The target was a LacI family DNA-binding transcriptional regulator from Blautia.

Target sequence: MKITIKDIAKETGLSTATVSKYLNNIKIQENNRKLIEDAIQRLGYHPNRSAQMLRSKKTRTIGVLISDLGNYFWGPVIGTVSHYFTSRQYTVITCSYNFDKEREKAVIQDIISQNFEGLVMLPFDNQDYYYHLLQEAGIPVVVLDQLPVMRQKYPVDCVLSDNHGGSALLAEHLFQNGHRNIYILNHSKYSYTIETRVQTVLDIYRQHGIKLSQSPSDDAPIIFSETQSVIFQNKQRLQKILESDSPPTAIFFTNYLAAMGGLSAINSVSLNVPDDISLVCFDYDPLFRAMHTSMTCVAQDLTSIGNTACEILLRRICGDYSNFPCTEFVNVQFHSGKSVRNLYAGQKTLHHKTSKPVSTP

Starting minibinder sequence: SEKKEEYEAVLERVGAKLQFVPDRWKRRGLAQQEEYIKLGDDLLDRYEEFYDSDDYSQENIDKLKELEDELDELKNQ

The two are predicted to dock like this:
């Protein structure tokens, strides 16, 4: 049987108001305090979680804020954060802004008003400096997968993958397999992470004496959708790319969403991978291993990203700001698949020119 | 509108590059030099005017693209 404030009041002969004052550390008569303390001991009264939070002024609540709940890619981070903090007697609440900037602002205001003890978040865009408001309210925040544009004015902890190292591995793999003209495809959201992946590919090719003609940041995105008009637009874009005067031999997808849109387009035109076009992706999806031609890619370590974010957040919750702000880059894993054709296979010996000018307009 | 969509797309690219360029300076040991601190502050101040603006005119789109070109030069140095 659960013991309530009413049971204490009945046992002591005191009002529920007097018992409530005691439980909230409001001064009461000494005789009444002793009666209540004795009744609590005899009855085995255990305050509920809500009353415990009122007395401690700590909510014991951690937020995880993401773009939407249907975004399966970030699911392992949610699971990792939930496991880490619930094992430490926190409640973890997952919030979403459903790709709506005004909703993100509203959720952040709610987090502040409810006095959450910490937040792990994937920001809507690269300009989101509202996280300094969280910190001014005493709510530490760790940002995932982004470096906020205002970080020089409003420092914040960040956890990202090794975007440079992962993109270099993929670009080098394409180059070593003979791919000299490649095309980079982005999804609709352009970020510091995507810029780093794009620029790394361009830099690796430049280091090998090749200036790629594409300006990937200016290109229209590739969109994954079941909407027929979008499928048709993706198909037309792919055909235009392949019909150019110097068509690429490989496509670099900057994230899993770009790969999903690109694969849908490739299937719609019945191209064979890797024979007709080679593919690589920054990101891993288990379905890449289930495909007839497995994708060469790099995998983000989402469990390590989640654990690193939690470790940083817990330090801030505990008042340890000795290394603030920190930016952590988590290693990625290269996955060799069958999606990249070796263009040297079956070639006769050729006079290979390695000194092609890359600095000439 | 079509102008608003173009404005927002350019603004996102500029913001991404504003995050990337200081990171490249840090990797090259330049981020603490007064010249780069002042340049970073100036670039950020200019960006904030566009971030807070509701003026999606072609004139402002062109100014954002000029800022993008400046960032593209800096990241290649």
């Amino acid at each position: 049987m659960k013991i309530t404030i009413k049971d204490i009041a009945k046992e002591t002969g005191l009002s529920t108001a007097t018992v409530s004052k005691y439980l909230n550390n409001i001064k009461i008569q000494e005789n009444n305090r002793k009666l209540i303390e004795d009744a609590i001991q005899r009855l085995g009264y255990h305050p509920n979680r809500s009353a415990q939070m009122l007395r401690s002024k700590k909510t014991r609540t951690i937020g995880v804020l993401i773009s939407d709940l249907g975004n399966y890619f970030w699911g392992p981070v949610i699971g990792t954060v939930s496991h880490y903090f619930t094992s430490r007697q926190y409640t973890v609440i997952t919030c979403s802004y459903n790709f709506d900037k005004e909703r993100e602002k509203a959720v952040i205001q709610d987090i502040i008003s409810q006095n959450f003890e910490g937040l792990v978040m994937l920001p809507f865009d690269n300009q989101d400096y509202y996280y300094h408001l969280l910190q001014e309210a005493g709510i530490p925040v760790v940002v995932l997968d982004q470096l906020p544009v205002m970080r020089q004015k409003y420092p914040v902890d960040c956890v990202l993958s090794d975007n440079h190292g992962g993109s270099a591995l993929l670009a080098e793999h394409l180059f070593q397999n003979g791919h000299r003209n490649i095309y980079i495809l982005n999804h609709s959201k352009y970020s510091y992470t995507i810029e780093t992946r794009v620029q790394t590919v361009l830099d690796i090719y430049r280091q090998h004496g090749i200036k790629l003609s594409q300006s990937p940041s200016d290109d229209a995105p590739i969109i994954f959708s079941e909407t027929q008009s979008v499928i048709f637009q993706n198909k037309q874009r792919l055909q235009k790319i392949l019909e150019s005067d110097s068509p690429p031999t490989a496509i670099f997808f900057t994230n899993y969403l770009a790969a999903m849109g690109g694969l849908s387009a490739i299937n719609s035109v019945s191209l064979n991978v890797p024979d007709d076009i080679s593919l690589v992706c920054f990101d891993y999806d288990p379905l890449f291993r289930a495909m007839h031609t497995s994708m060469t890619c790099v995998a983000q370590d989402l469990t390590s990203i989640g654990n690193t974010a939690c470790e940083i957040l817990l330090r801030r919750i505990c008042g340890d700001y000795s290394n603030f702000p920190c930016t952590e880059f988590v290693n990625v894993q290269f996955h060799s698949g069958k999606s990249v054709r070796n263009l040297y296979a079956g070639q006769k010996t050729l006079h290979h020119k390695t000194s092609k000018p890359v600095s000439t307009p | 509108s079509e102008k608003k969509e173009e404005y927002e797309a350019v603004l996102e690219r500029v913001g991404a590059k504003l995050q990337f360029v200081p990171d490249r300076w840090k990797r090259r040991g330049l981020a603490q030099q007064e010249e780069y601190i002042k340049l970073g502050d100036d670039l950020l101040d200019r960006y904030e005017e566009f971030y807070d603006s509701d003026d999606y005119s072609q004139e402002n789109i062109d100014k954002l693209k000029e800022l993008e070109d400046e960032l593209d030069e800096l990241k290649n140095q």

Nothing here was measured in an experiment; all structures and binding effects are computational predictions.

The first trial, R24T+Y47V, ranked far lower than the starting design, which remained the working design. The binder's Arg24, on helix 1, had formed a salt bridge with the target's Asp203, while its Tyr47, on helix 2, had rested against the target's Val149. With the shorter side chains, the binder could not be placed reliably. Losing either the charge pair or the aromatic packing could have been responsible.

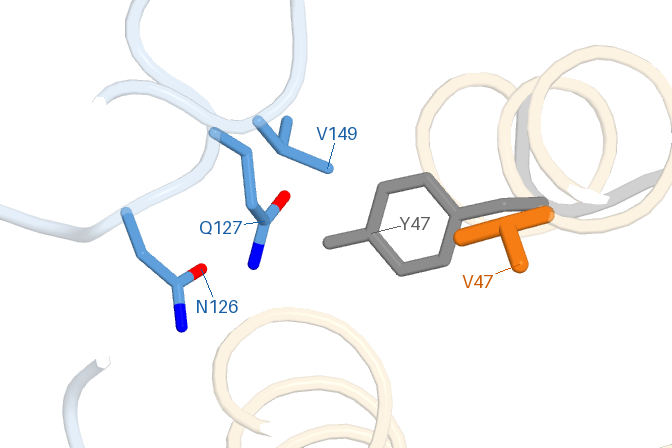
Y47V is overlaid on the earlier pose near target Asn126, Gln127 and Val149, with the old side chain gray, the new one orange and target residues blue. Throughout, dashed lines are the polar contacts of just the one model drawn; some don't hold up in repeat predictions, and the text doesn't count them.

The second trial, E12G+Y51K+K75A, was predicted to be beneficial. Binder Glu12 had paired with target Lys189 and made a backbone hydrogen bond to target Asn126, whereas glycine only grazed that region. Binder Lys51 kept the tyrosine's packing on target Tyr129 but not on Gln127. On helix 3, Ala75 gave up the lysine's bonds to target Glu195 and Gln199, and elsewhere binder Leu44 reached target Gln152. These changes, mostly losses, did not readily explain the gain. All three swaps entered the working design.

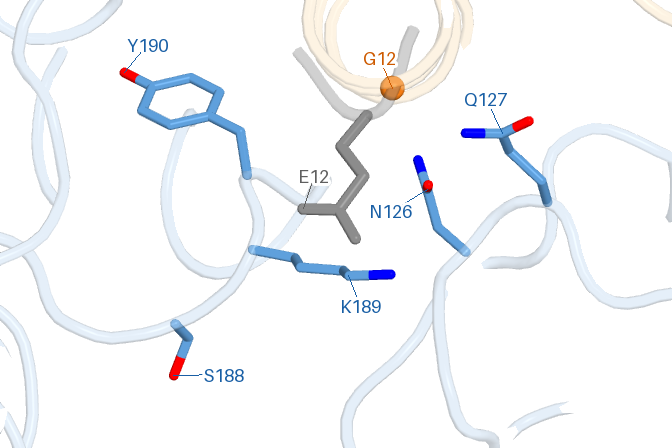
E12G is shown with target Asn126, Gln127, Lys189 and Tyr190.

Next came G12A alone, which was expected to give a much weaker binder and was dropped. Binder Gly12 had brushed target Asn126, Gln127 and Tyr190, and one added methyl group left no dependable binding arrangement. This version of the interface may have needed a very close approach here, although the larger glutamate had been accommodated at the start, so size alone was an incomplete explanation.

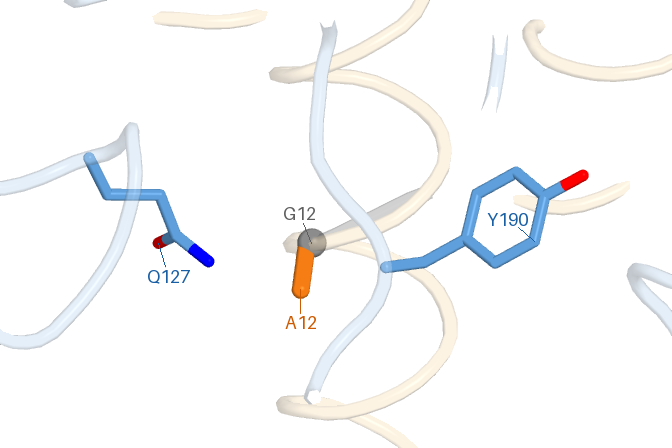
G12A is overlaid on the earlier pose beside target Gln127 and Tyr190.

With R13E+R24K, the modelled interface deteriorated sharply, and neither swap was kept. Binder Arg13 had lain against target Tyr190 and Ser217, hydrogen-bonding to the serine's backbone, and binder Arg24 had paired with target Asp203. The variant had no convincing placement. Reversing a charge was chemically more drastic than exchanging arginine for lysine, but the trial did not separate the two.

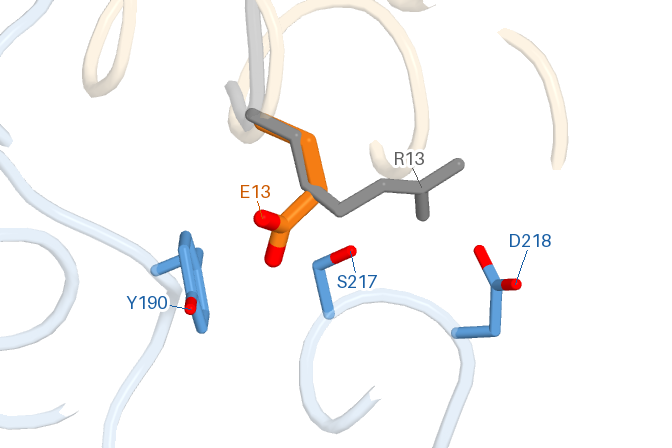
R13E is overlaid on the earlier pose near target Tyr190, Ser217 and Asp218.

The fifth trial, R13S+F20G, also ranked far lower and was set aside. Besides removing the same arginine, it stripped binder Phe20 of the ring that had covered Glu195, Thr196 and Gln199 on a target helix. No trustworthy complex emerged. Both replacements offered less packing surface, and glycine may also have loosened helix 1.

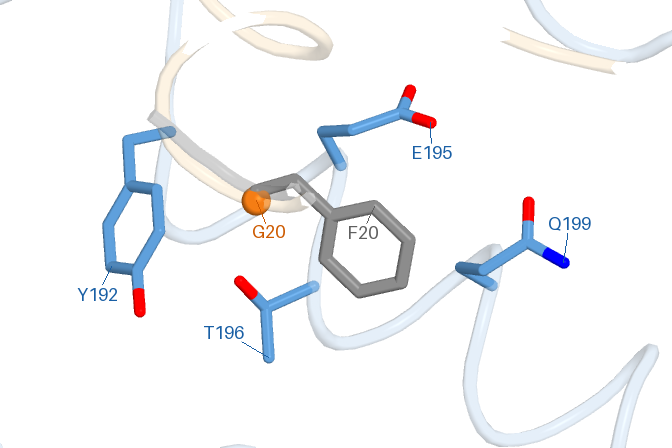
F20G is shown with target Tyr192, Glu195, Thr196 and Gln199.

The single swap Q19A ranked higher and joined the working design. Binder Gln19 had touched target Leu147, Pro148, Val149 and Tyr192, with a hydrogen bond to the proline's backbone. Alanine still met Val149 and Tyr192 and gained a backbone hydrogen bond to target Arg151. Binder Asp23 now reached target Leu147, and binder Leu44 and Tyr47 reached target Met150, while binder Leu11 and Leu44 left target Gln127 and Gln152, respectively. The smaller side chain plausibly let the helix settle better against this target loop.

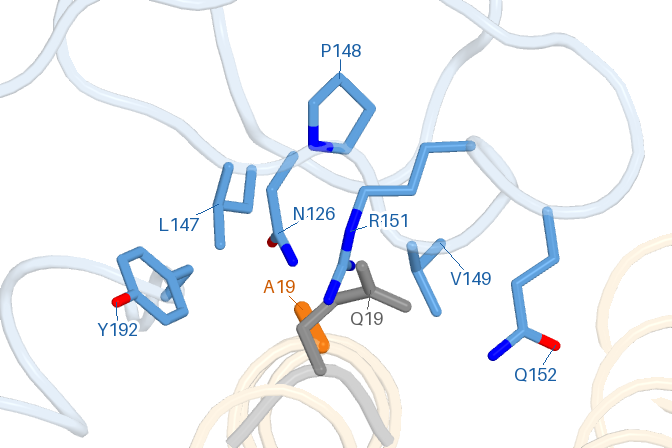
Q19A is shown among target Leu147, Pro148, Val149, Arg151 and Tyr192.

In the seventh trial, K26E+N76A, the modelled interface improved, and both swaps were carried forward. Binder position 26 had no consistent target contact as either lysine or glutamate. Binder Asn76 had hydrogen-bonded to target Arg206, which alanine scarcely reached. The contacts did not explain the result; altered overall charge or helix stability remained possibilities.

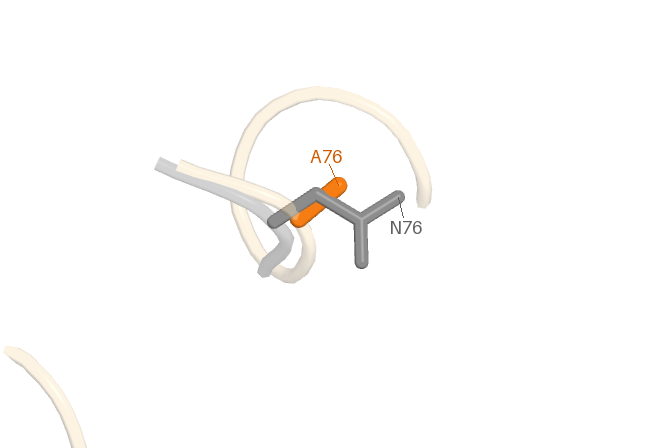
N76A is shown with the old binder overlaid on the new pose and no target residue near enough to draw.

L11E+L44E was predicted to be strongly deleterious, leaving the working design unchanged. Binder Leu11 had lacked a steady partner at this stage, but binder Leu44 had sat against target Val149 and Met150. With both glutamates, the binder found no reliable position. A charge beside that hydrophobic patch was a likely cost, though either leucine might also have supported the binder's own fold.

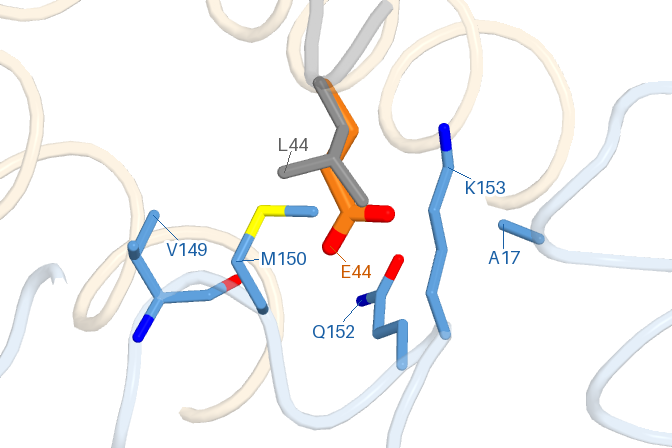
L44E is overlaid on the earlier pose near target Val149, Met150, Gln152 and Lys153.

The ninth trial combined A16M+L18P+F20Y, ranked far lower and was discarded. Binder Ala16 had nestled against target Tyr190 and Ser191, Leu18 against target Val149, and Phe20 against target Tyr192, Glu195, Thr196 and Gln199. The new complex was too uncertain for its contacts to be read. Methionine might have crowded a tight site, proline could have disrupted the helix, and tyrosine brought a hydroxyl that needed accommodating.

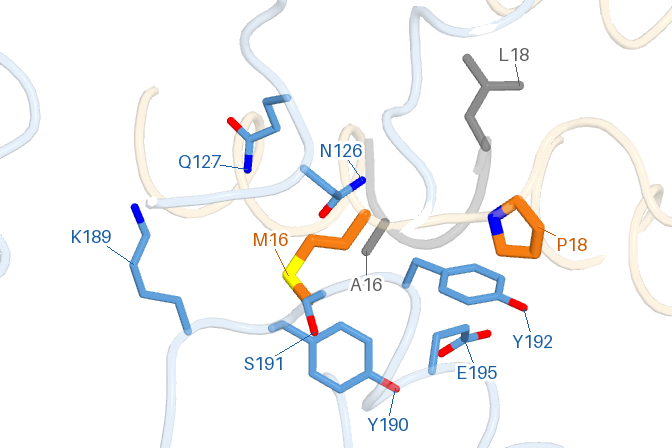
A16M and L18P are overlaid on the earlier pose near target Asn126, Tyr190, Ser191 and Tyr192.

P22Q+L39A was expected to make a stronger binder and became the working design. Binder Pro22 had only skimmed target Arg151 and Gln152. Glutamine hydrogen-bonded to Arg151 and to the backbone of target Val149, and leaned on Gln152. Meanwhile, binder Ala19 lost its bond to Arg151 and binder Leu44 lost its contact with Val149. Binder position 39 had no stable target contact before or after. Glutamine's polar reach and better fit to a helix offered a reasonable explanation, but it was never tested apart from L39A.

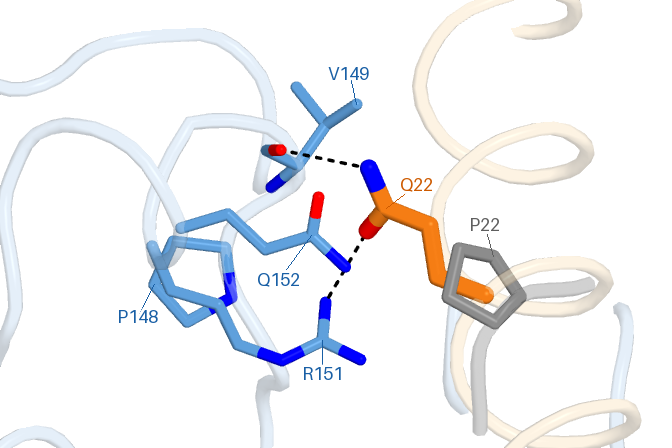
P22Q is shown with target Pro148, Val149, Arg151 and Gln152.

Under A19L+F20Y+R27M, the modelled interface deteriorated greatly, and the swaps were rejected. Binder Leu19 added contacts with target Asn126, Leu147 and Pro148, and binder Tyr20 kept the ring's packing while hydrogen-bonding to target Asp203. Binder Met27 still touched target His164 but lost the arginine's hydrogen bond to it and its packing on target Phe329. Binder Gly15 also lost its backbone bond to target Asn126, and binder Leu18 and Gln22 lost their hold on target Val149. Extra bulk may have displaced helix 1, making local contacts at the expense of neighboring ones.

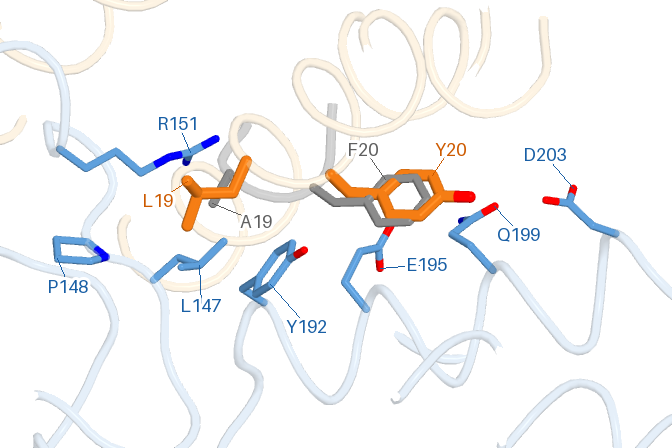
A19L and F20Y are shown with target Leu147, Pro148, Tyr192, Gln199 and Asp203.

The twelfth trial, R13M+Y47F+A75S, ranked far below the working design and was not adopted. Binder residue 13 moved from target Tyr190 and Ser217 to His187 and Lys189. Binder Phe47 retained packing on target Val149 and Met150 but, lacking a hydroxyl, no longer hydrogen-bonded to target Gln127. Binder Ser75 hardly met target Gln199, where alanine had by then been resting. Although binder Leu44 gained packing, Ala16 lost target Tyr190 and Lys17 lost its bond to target Ser217, suggesting a shift in how the binder sat.

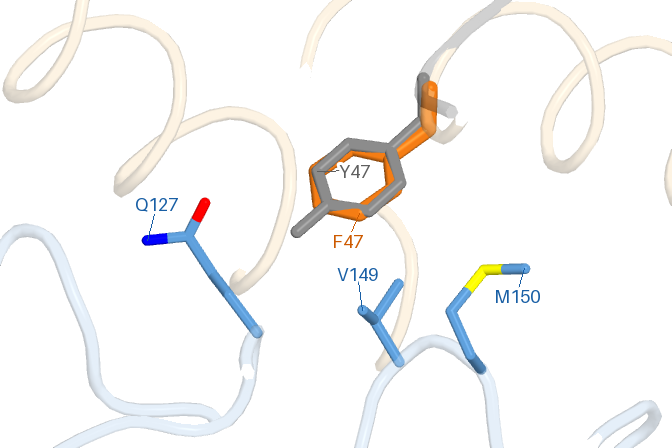
Y47F is shown with target Gln127, Val149 and Met150.

On its own, R13D was predicted to be highly deleterious, so the arginine stayed. Where binder Arg13 had spanned target Tyr190 and Ser217, aspartate made only glancing contact with the tyrosine. A like-charge approach between binder Glu68 and target Asp218 disappeared without rescuing the design. Arginine's length and positive, hydrogen-bonding tip probably suited this site, consistent with the poor showing of the variants carrying glutamate, serine or methionine there.

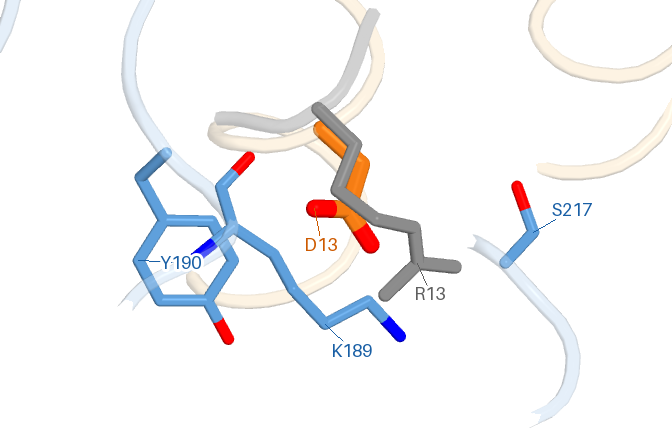
R13D is shown with target Lys189, Tyr190 and Ser217.

The trial of A16D+K17E+F20Y was expected to yield a far weaker binder and was not kept. Binder Ala16 had fitted against target Tyr190 and Ser191, Lys17 had lain along target Glu195 while bonding to target Ser217, and Phe20 had covered the target helix. The variant settled into no credible complex. New negative charges near target Glu195 may have been repelled, though a cost from the tyrosine could not be excluded.

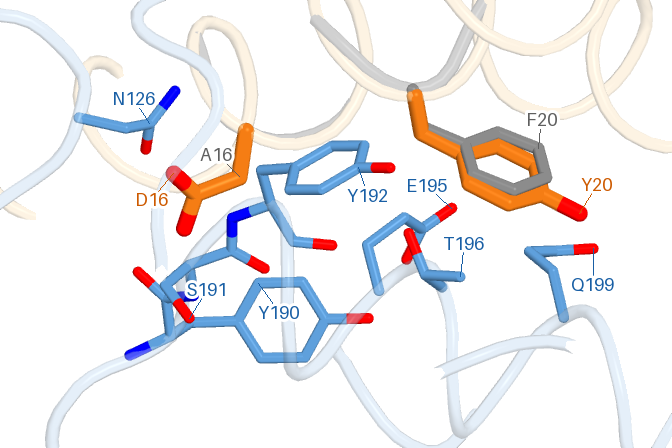
F20Y and A16D are overlaid on the earlier pose near target Tyr190, Ser191, Glu195 and Gln199.

The best design overall was the one from the tenth trial. It carried E12G+Q19A+P22Q+K26E+L39A+Y51K+K75A+N76A, ranked far higher than the start and had a confidently predicted interface.

Final sequence: SEKKEEYEAVLGRVGAKLAFVQDRWERRGLAQQEEYIKAGDDLLDRYEEFKDSDDYSQENIDKLKELEDELDELAAQ

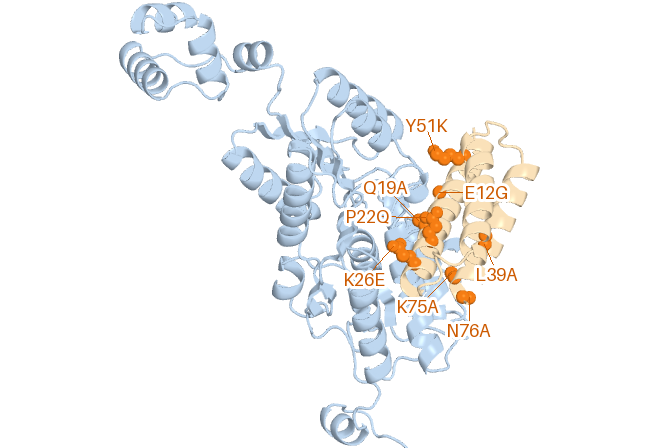
The whole final complex is shown with the target pale blue, the binder pale orange and side chains that differ from the start as orange spheres.

So what did this target want? The predictions favored an interface carried mainly by binder helix 1, with small residues at close approaches and longer ones reaching outward. The clearest evidence came from single swaps: glycine over alanine at position 12, arginine over aspartate at 13 beside target Tyr190 and Ser217, and alanine over glutamine at 19 against target Val149 and Tyr192.

Less directly, the combined swaps favored a small Ala16 at target Tyr190, a positive Lys17 by target Glu195, a hydrophobic Leu18 on target Val149 and an aromatic Phe20 on the target helix. Polar links ran from binder Gln22, Arg24 and Arg27 to target Arg151, Asp203 and His164, respectively. On binder helix 2, Tyr47 covered target Val149 and Met150, while Glu48 and Lys51 paired with target Lys153 and Asp128.

The predictions disfavored replacing binder Arg13, and they disfavored combinations that put acids at binder positions 16, 17 or 44, bulk at 16 or 19, proline at 18, or glycine or tyrosine at 20. Added contacts alone did not ensure a higher rank; what the predictions appeared to favor was keeping the whole of helix 1 well seated.